Tuning a minibinder against a polymerase beta nucleotidyltransferase domain-containing protein

The target, which may be a single domain of the full protein, has this sequence: MVQIEKQDLLILRSILGKYPYKFYAYGSRIKGNAKKFSDLDLCIMDDINYEVLLKIREALDESDISIHIDIKRWNIDMNEDFRSLIKNDLILFH

The starting design is an 83-residue minibinder: STFSPAERRFLRKELTYRKQVVRATRAFVERGFAEIAALGLGEEGTARLRMQVHQQAEVKFAGAVARLRRMRVELQRIPDADQ

Predicted complex (target, then binder):
């Protein structure tokens, strides 16, 4: 279960739904130990053009979502040791 | 809302910086691509240099986000600065 306010969740799903990518959640907000200011950590396993990734990040930052959303590319932005650590805990978010 | 008025003001400041980071990252990519185009390289050479621009852009983006996270920790130690 992802630890996020309902209003933020609705906005987030609306933005991400414009794109054909699957977004997976990890980190403190899926483990139930998120702090008040914790980012929501997402990753994309699909191939994505970097400039499209920047557009998604911009759309999220310009929205009314109350927390910061961090997005990384699984194959490019995350090292193998970290991927191995979290691979069985990912939650398909979108 | 789960945030105090002071917390909301300071999160808005962080949001402003994050918007600037994304815009600066996009501008960095645009400048890099324009410089590469001016070199008159072939398709393979252009693609290779554009990939390097993307890699450099992400390093800058990630570094800026890390700096904002450090600022977040320090600002949490300051009682409501707008009082």
């Amino acid at each position: 279960m992802v630890q996020i306010e309902k209003q933020d969740l609705l906005i987030l799903r609306s933005i991400l739904g414009k794109y054909p990518y699957k977004f997976y959640a990890y980190g403190s907000r899926i483990k139930g130990n998120a702090k008040k200011f914790s980012d929501l950590d997402l990753c994309i396993m699909d191939d994505i053009n970097y400039e499209v990734l920047l557009k998604i990040r911009e759309a999220l930052d310009e929205s009314d979502i109350s927390i910061h959303i961090d997005i990384k590319r699984w194959n490019i932005d995350m090292n193998e040791d970290f991927r191995s650590l979290i691979k069985n805990d990912l939650i398909l978010f979108h | 809302s789960t945030f105090s008025p002071a917390e909301r003001r300071f999160l808005r400041k962080e949001l402003t910086y994050r918007k600037q980071v994304v815009r600066a990252t996009r501008a960095f990519v645009e400048r890099g691509f324009a410089e590469i185009a001016a070199l008159g390289l072939g398709e393979e050479g252009t693609a290779r240099l554009r990939m390097q621009v993307h890699q450099q852009a992400e390093v800058k983006f990630a570094g800026a986000v890390a700096r904002l996270r450090r600022m977040r920790v320090e600002l949490q130690r300051i009682p409501d600065a707008d009082q």

The site is largely acidic. A helical stretch of the target presents Y50, E51, L54, E58, D61 and E62, while loops supply K36, F37, D39 and the run from S63 to H68. The binder meets it with two helices and an N-terminal loop. All structures and binding effects here are computed, and would need experiments to confirm them. Each variant is compared with the working design, meaning the best one so far.

In the binder's first helix, R18 forms a salt bridge with target D39 and a hydrogen bond to H68. How does R18->F look for binding? Very poor: predicted binding deteriorates sharply. No reliable pose emerges, so the new contacts are unknown, but a phenyl ring can supply neither of those polar interactions.

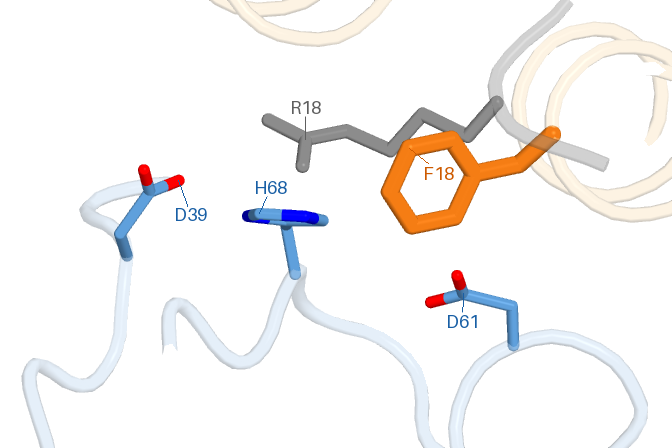
R18->F near target D39, D61 and H68, with the old side chain gray, the new one orange and target residues blue. The close-ups each come from a single predicted structure, whose polar contacts are dashed; the text goes by what most predictions agree on, which may be fewer bonds.

Binder Q76, in the second helix, rests against target F37. Is Q76->G affinity-enhancing, reducing or neutral? Neutral, by prediction, and it is not kept. Glycine makes no lasting contact, which suggests that this packing is dispensable in the starting design.

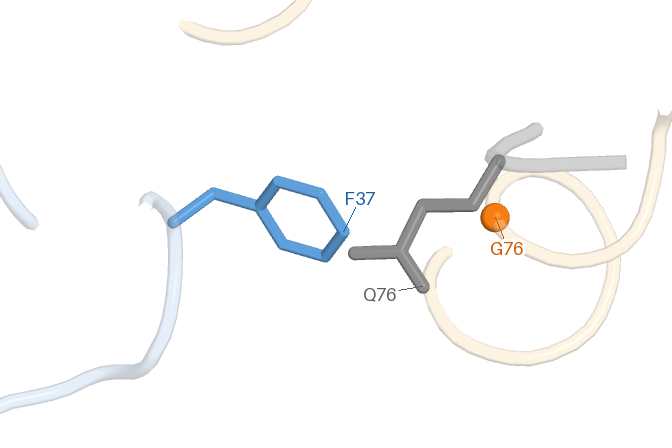
Q76->G near target F37, with the old binder overlaid on the new pose.

Binder R48, also in the second helix, has no stable partner on the target. Does binding go down after R48->A? No, it is predicted to go up, and this becomes the working design. Alanine has no partner either, but the binder shifts: its R18 leaves target D39 and bonds to the backbone of D61, while its L11 and L15 reach target S66 and D64. The benefit is probably indirect, through this reseating.

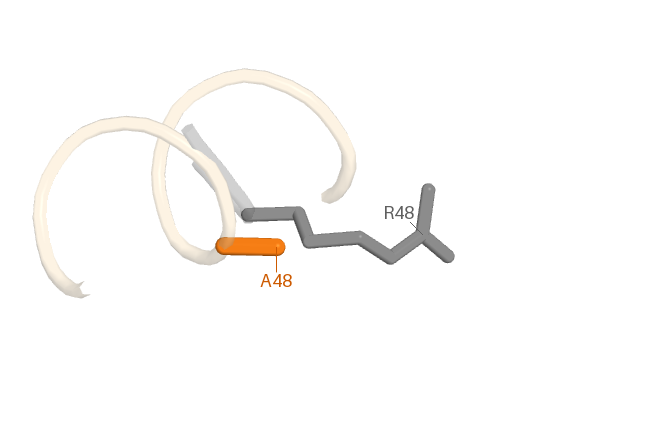
R48->A, with the old binder overlaid on the new pose and no target residue near enough to draw.

Binder R18 now hydrogen-bonds to the target backbone at D61, S63 and I65. Would R18->L be a gain or a loss? A large predicted loss. Leucine lies against target H68 in an altered pose. Like phenylalanine, it has no side-chain donors or positive charge, which likely explains why both fare badly.

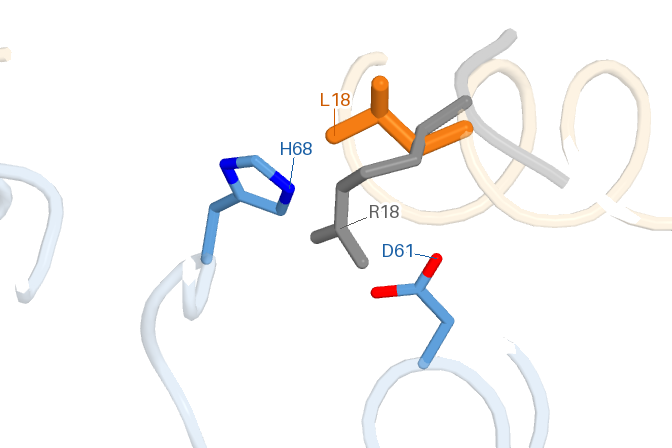
R18->L near target D61 and H68, with the old binder overlaid on the new pose.

One turn along, binder V22 nestles against target E58, D61 and E62. How does V22->G look? Poor; modelled binding weakens. Glycine only grazes E62, and new contacts from binder R18 and R26 do not compensate. Removing valine probably leaves a gap and may loosen the helix.

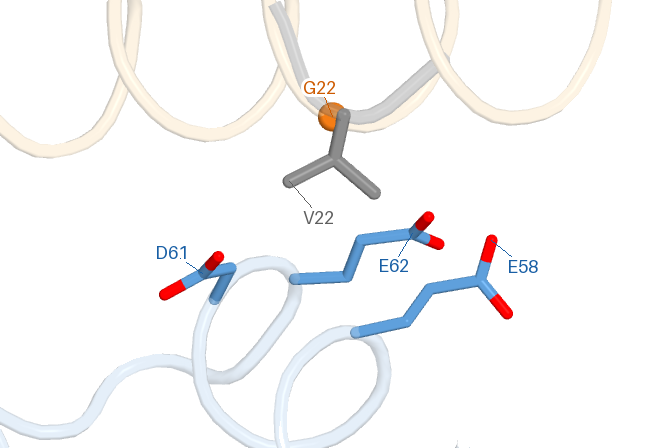
V22->G beside target E58, D61 and E62.

F3, in the binder's opening loop, touches target K36, F37 and S66. Which way does F3->S move affinity, if at all? It reduces predicted affinity. Serine keeps only the F37 contact and the pose moves, perhaps because this position no longer holds K36.

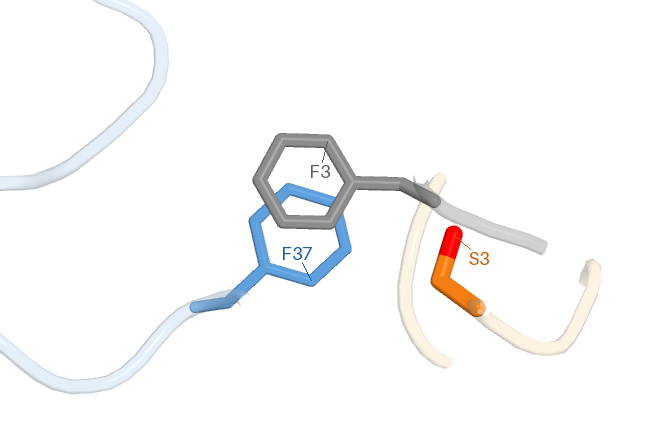
F3->S near target F37, with the old binder overlaid on the new pose.

R50, in the binder's second helix, pairs with target E51. Does binding fall with R50->D? Yes, steeply in the prediction, and the binder can no longer be placed with confidence. The likely cause is that a salt bridge gives way to repulsion between two acids.

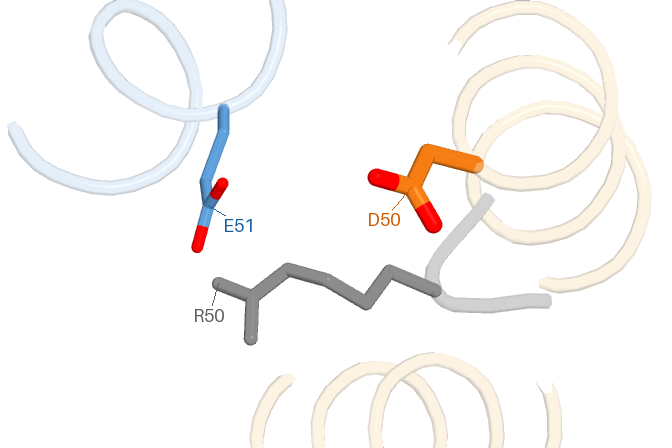
R50->D beside target E51.

L11, in the binder's first helix, sits against target F37 and S66. Is L11->S a gain or a loss? A large computed loss. Serine holds no steady contact, the binder moves, and its R18 loses backbone bonds to target D61 and S63. Leucine's bulk may help keep the helix seated.

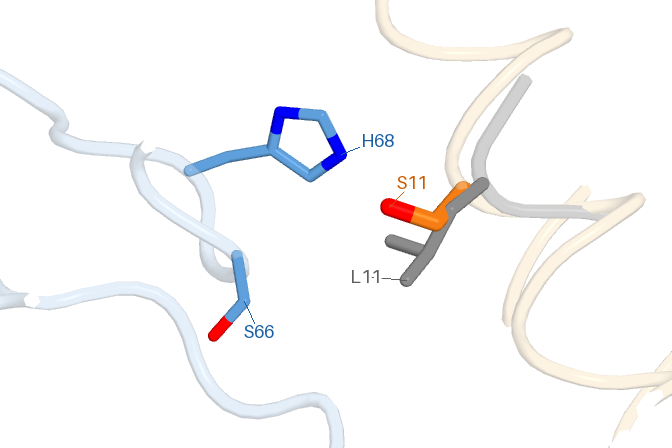
L11->S near target S66 and H68, with the old binder overlaid on the new pose.

In the working design, binder Q76 both touches target F37 and bonds to its backbone. How does Q76->N look? Poor, with weaker binding expected. The shorter amide loses F37, the pose shifts, and binder R18 again gives up backbone bonds. Since glycine is tolerated in the starting design, the shift may matter more than the lost reach.

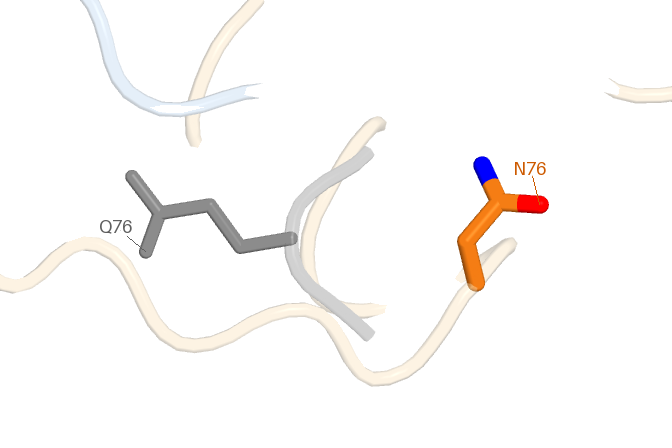
Q76->N, with the old binder overlaid on the new pose and no target residue near enough to draw.

Binder T2, in the opening loop, makes a backbone hydrogen bond to target K36. How should T2->D be classed? As affinity-neutral in the model, and it is not adopted. The bond survives, as is reasonable for one made by the main chain.

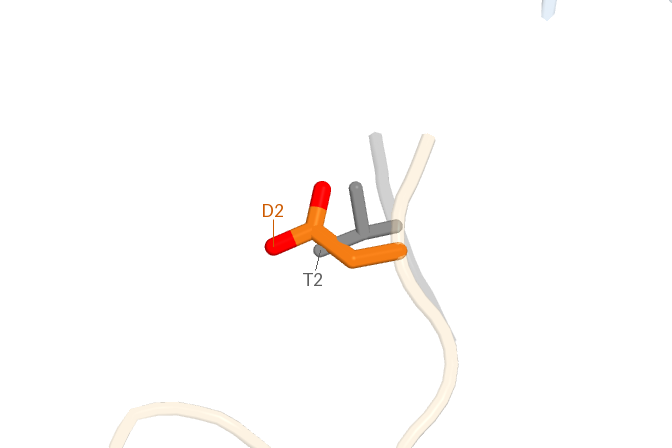
T2->D, with no target residue near enough to draw.

Back at binder F3, which touches target K36, F37 and S66, does F3->Y lower binding? Yes, predicted binding drops. Tyrosine keeps K36 and F37 and adds a bond to the K36 backbone, but the binder shifts, and its L11, L15 and R18 lose contacts with target S66, D64 and D61. The local gain seems to cost more elsewhere.

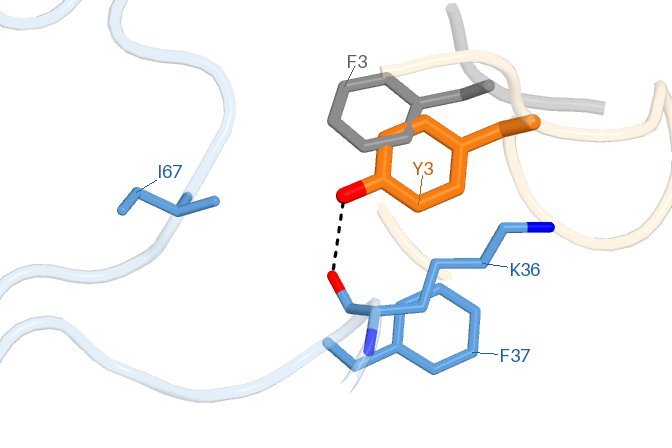
F3->Y near target K36, F37 and I67, with the old binder overlaid on the new pose.

Would Q76->M, at the binder residue that touches and hydrogen-bonds to target F37, be a gain or a loss? Neither, by prediction, so glutamine stays. Methionine retains the packing without the bond, and binder R72 picks up target S66 and I67. That bond appears replaceable.

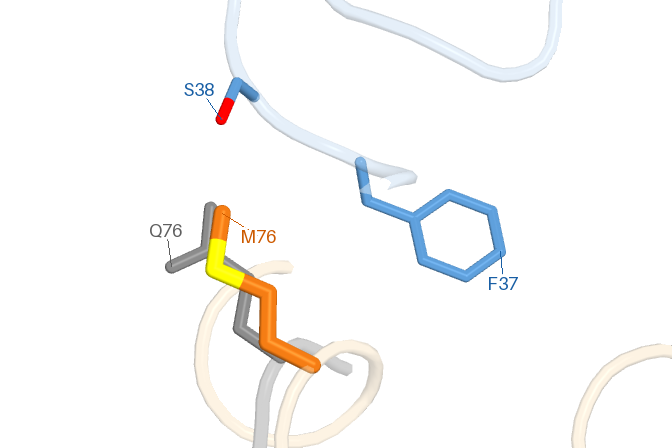
Q76->M beside target F37 and S38.

How does F3->N look, replacing the binder's ring against target K36, F37 and S66 with an amide? Unremarkable, with computed binding about unchanged, and F3 stays. Asparagine trades the packing for a hydrogen bond to K36. Unlike serine and tyrosine it preserves the pose, which may count for more than being aromatic.

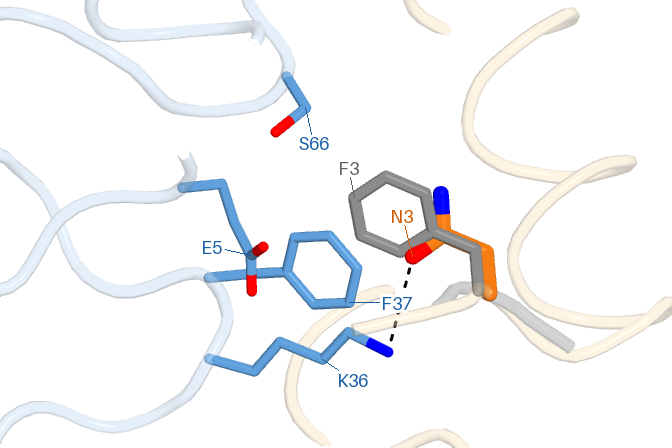
F3->N among target E5, K36, F37 and S66.

E7, in the binder's first helix, touches target F37 and forms a salt bridge with K36. Does E7->Q enhance affinity, reduce it or leave it alone? It enhances predicted affinity and joins the working design. Glutamine keeps F37, while binder D80 now pairs with target K36 and binder Q76 reaches K35. These new contacts may outweigh the lost bridge.

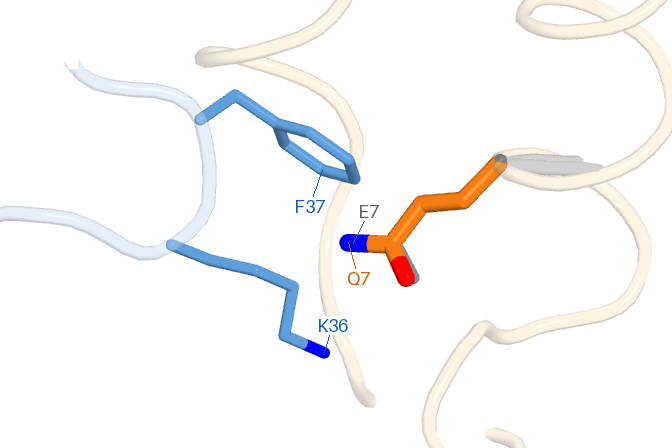
E7->Q beside target K36 and F37.

Binder E14, in the same helix, has no steady target contact at this stage. Does binding go down with E14->Y? No, it rises in the model, and the mutation is carried forward. Tyrosine only brushes target S66 and H68, but binder R18 adds a bond to the I67 backbone, R26 leans on target E58, and R72 pairs with target D39. Removing a negative charge near an acidic surface may help these arginines settle.

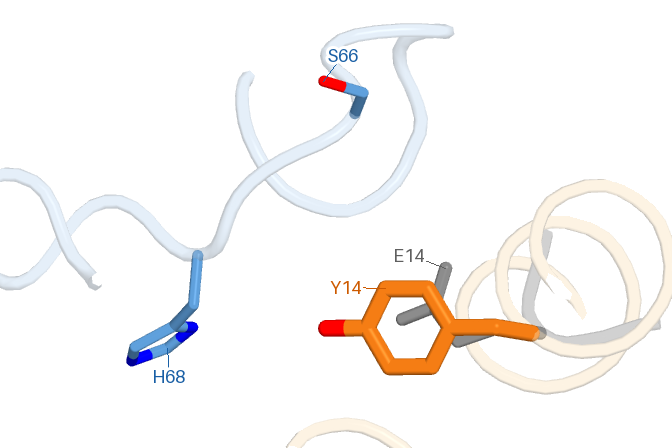
E14->Y near target S66 and H68.

Next door, binder L15 rests on target D64. Would L15->Y be a gain or a loss? Neither is predicted, and leucine stays. Tyrosine spreads over target D64, I65 and S66 and bonds to the D64 backbone, but the arginine contacts just gained disappear. The effects plausibly cancel.

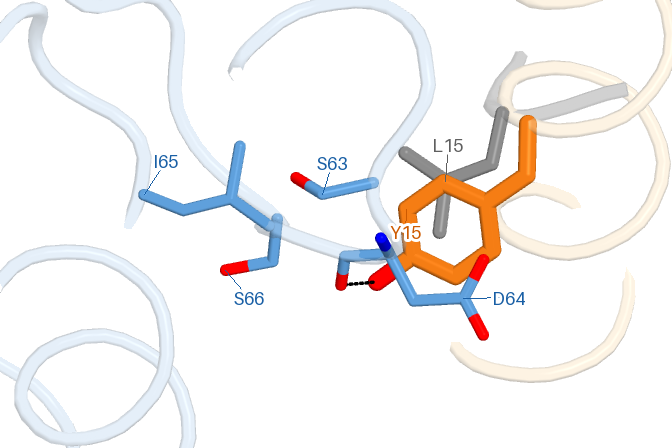
L15->Y along target S63, D64, I65 and S66.

Binder L11 now touches target S66. How does L11->Y look? Poor; expected binding declines. Tyrosine keeps S66 and bonds to the target's D64 backbone, and binder S1 gains a bond to target E5. These contacts do not explain the decline.

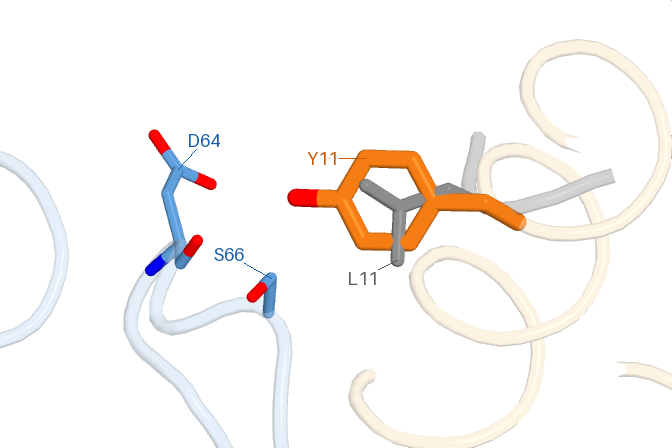
L11->Y near target D64 and S66.

Binder Q7 now hydrogen-bonds to target K36 and touches F37. How should the reversal Q7->E be classed? As neutral for predicted affinity, so glutamine stays. The K36 salt bridge returns and F37 remains in contact. Glutamine's earlier advantage may therefore depend on its surroundings, which now include Y14.

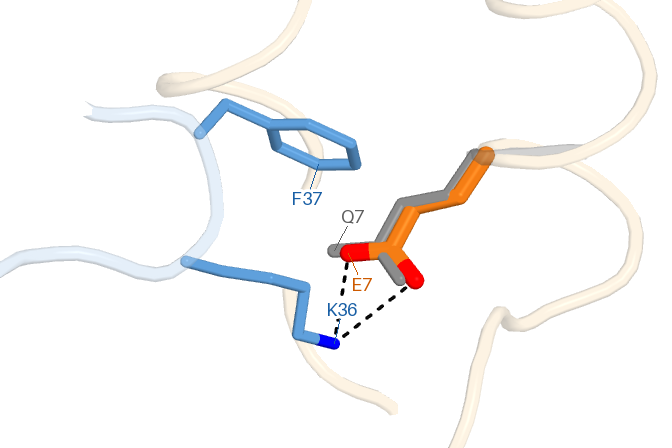
Q7->E beside target K36 and F37.

The best design overall carries R48->A, E7->Q and E14->Y. Its interface is confidently modelled, and it is predicted to bind far better than the start.

Its sequence is: STFSPAQRRFLRKYLTYRKQVVRATRAFVERGFAEIAALGLGEEGTAALRMQVHQQAEVKFAGAVARLRRMRVELQRIPDADQ

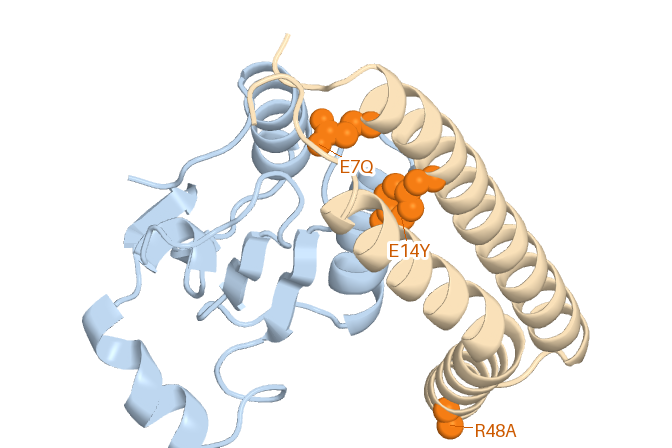
The final complex, with the target pale blue, the binder pale orange and side chains that differ from the start as orange spheres.

The predictions favor a binder that meets this acidic surface with well-placed positive charges. The clearest cases are arginine at binder position 18, bonding to the target backbone from D61 to I67, and arginine at 50, facing target E51. Binder K19, R23, R26 and R72 add salt bridges, though their individual worth is untested. Moderate hydrophobic side chains suit positions 11 and 22, as leucine and valine.

The models also prefer alanine to arginine at 48 and tyrosine to glutamate at 14, apparently through contacts elsewhere. There is more freedom near target K36 and F37, where binder position 3 accepts phenylalanine or asparagine, 76 accepts glutamine or methionine, and glutamine at 7 does at least as well as glutamate. The predictions argue against hydrophobic replacements at 18, an acid at 50, glycine at 22, serine or tyrosine at 3 or 11, and asparagine at 76. An extra local contact is not expected to help if it disturbs R18's hold on the target backbone.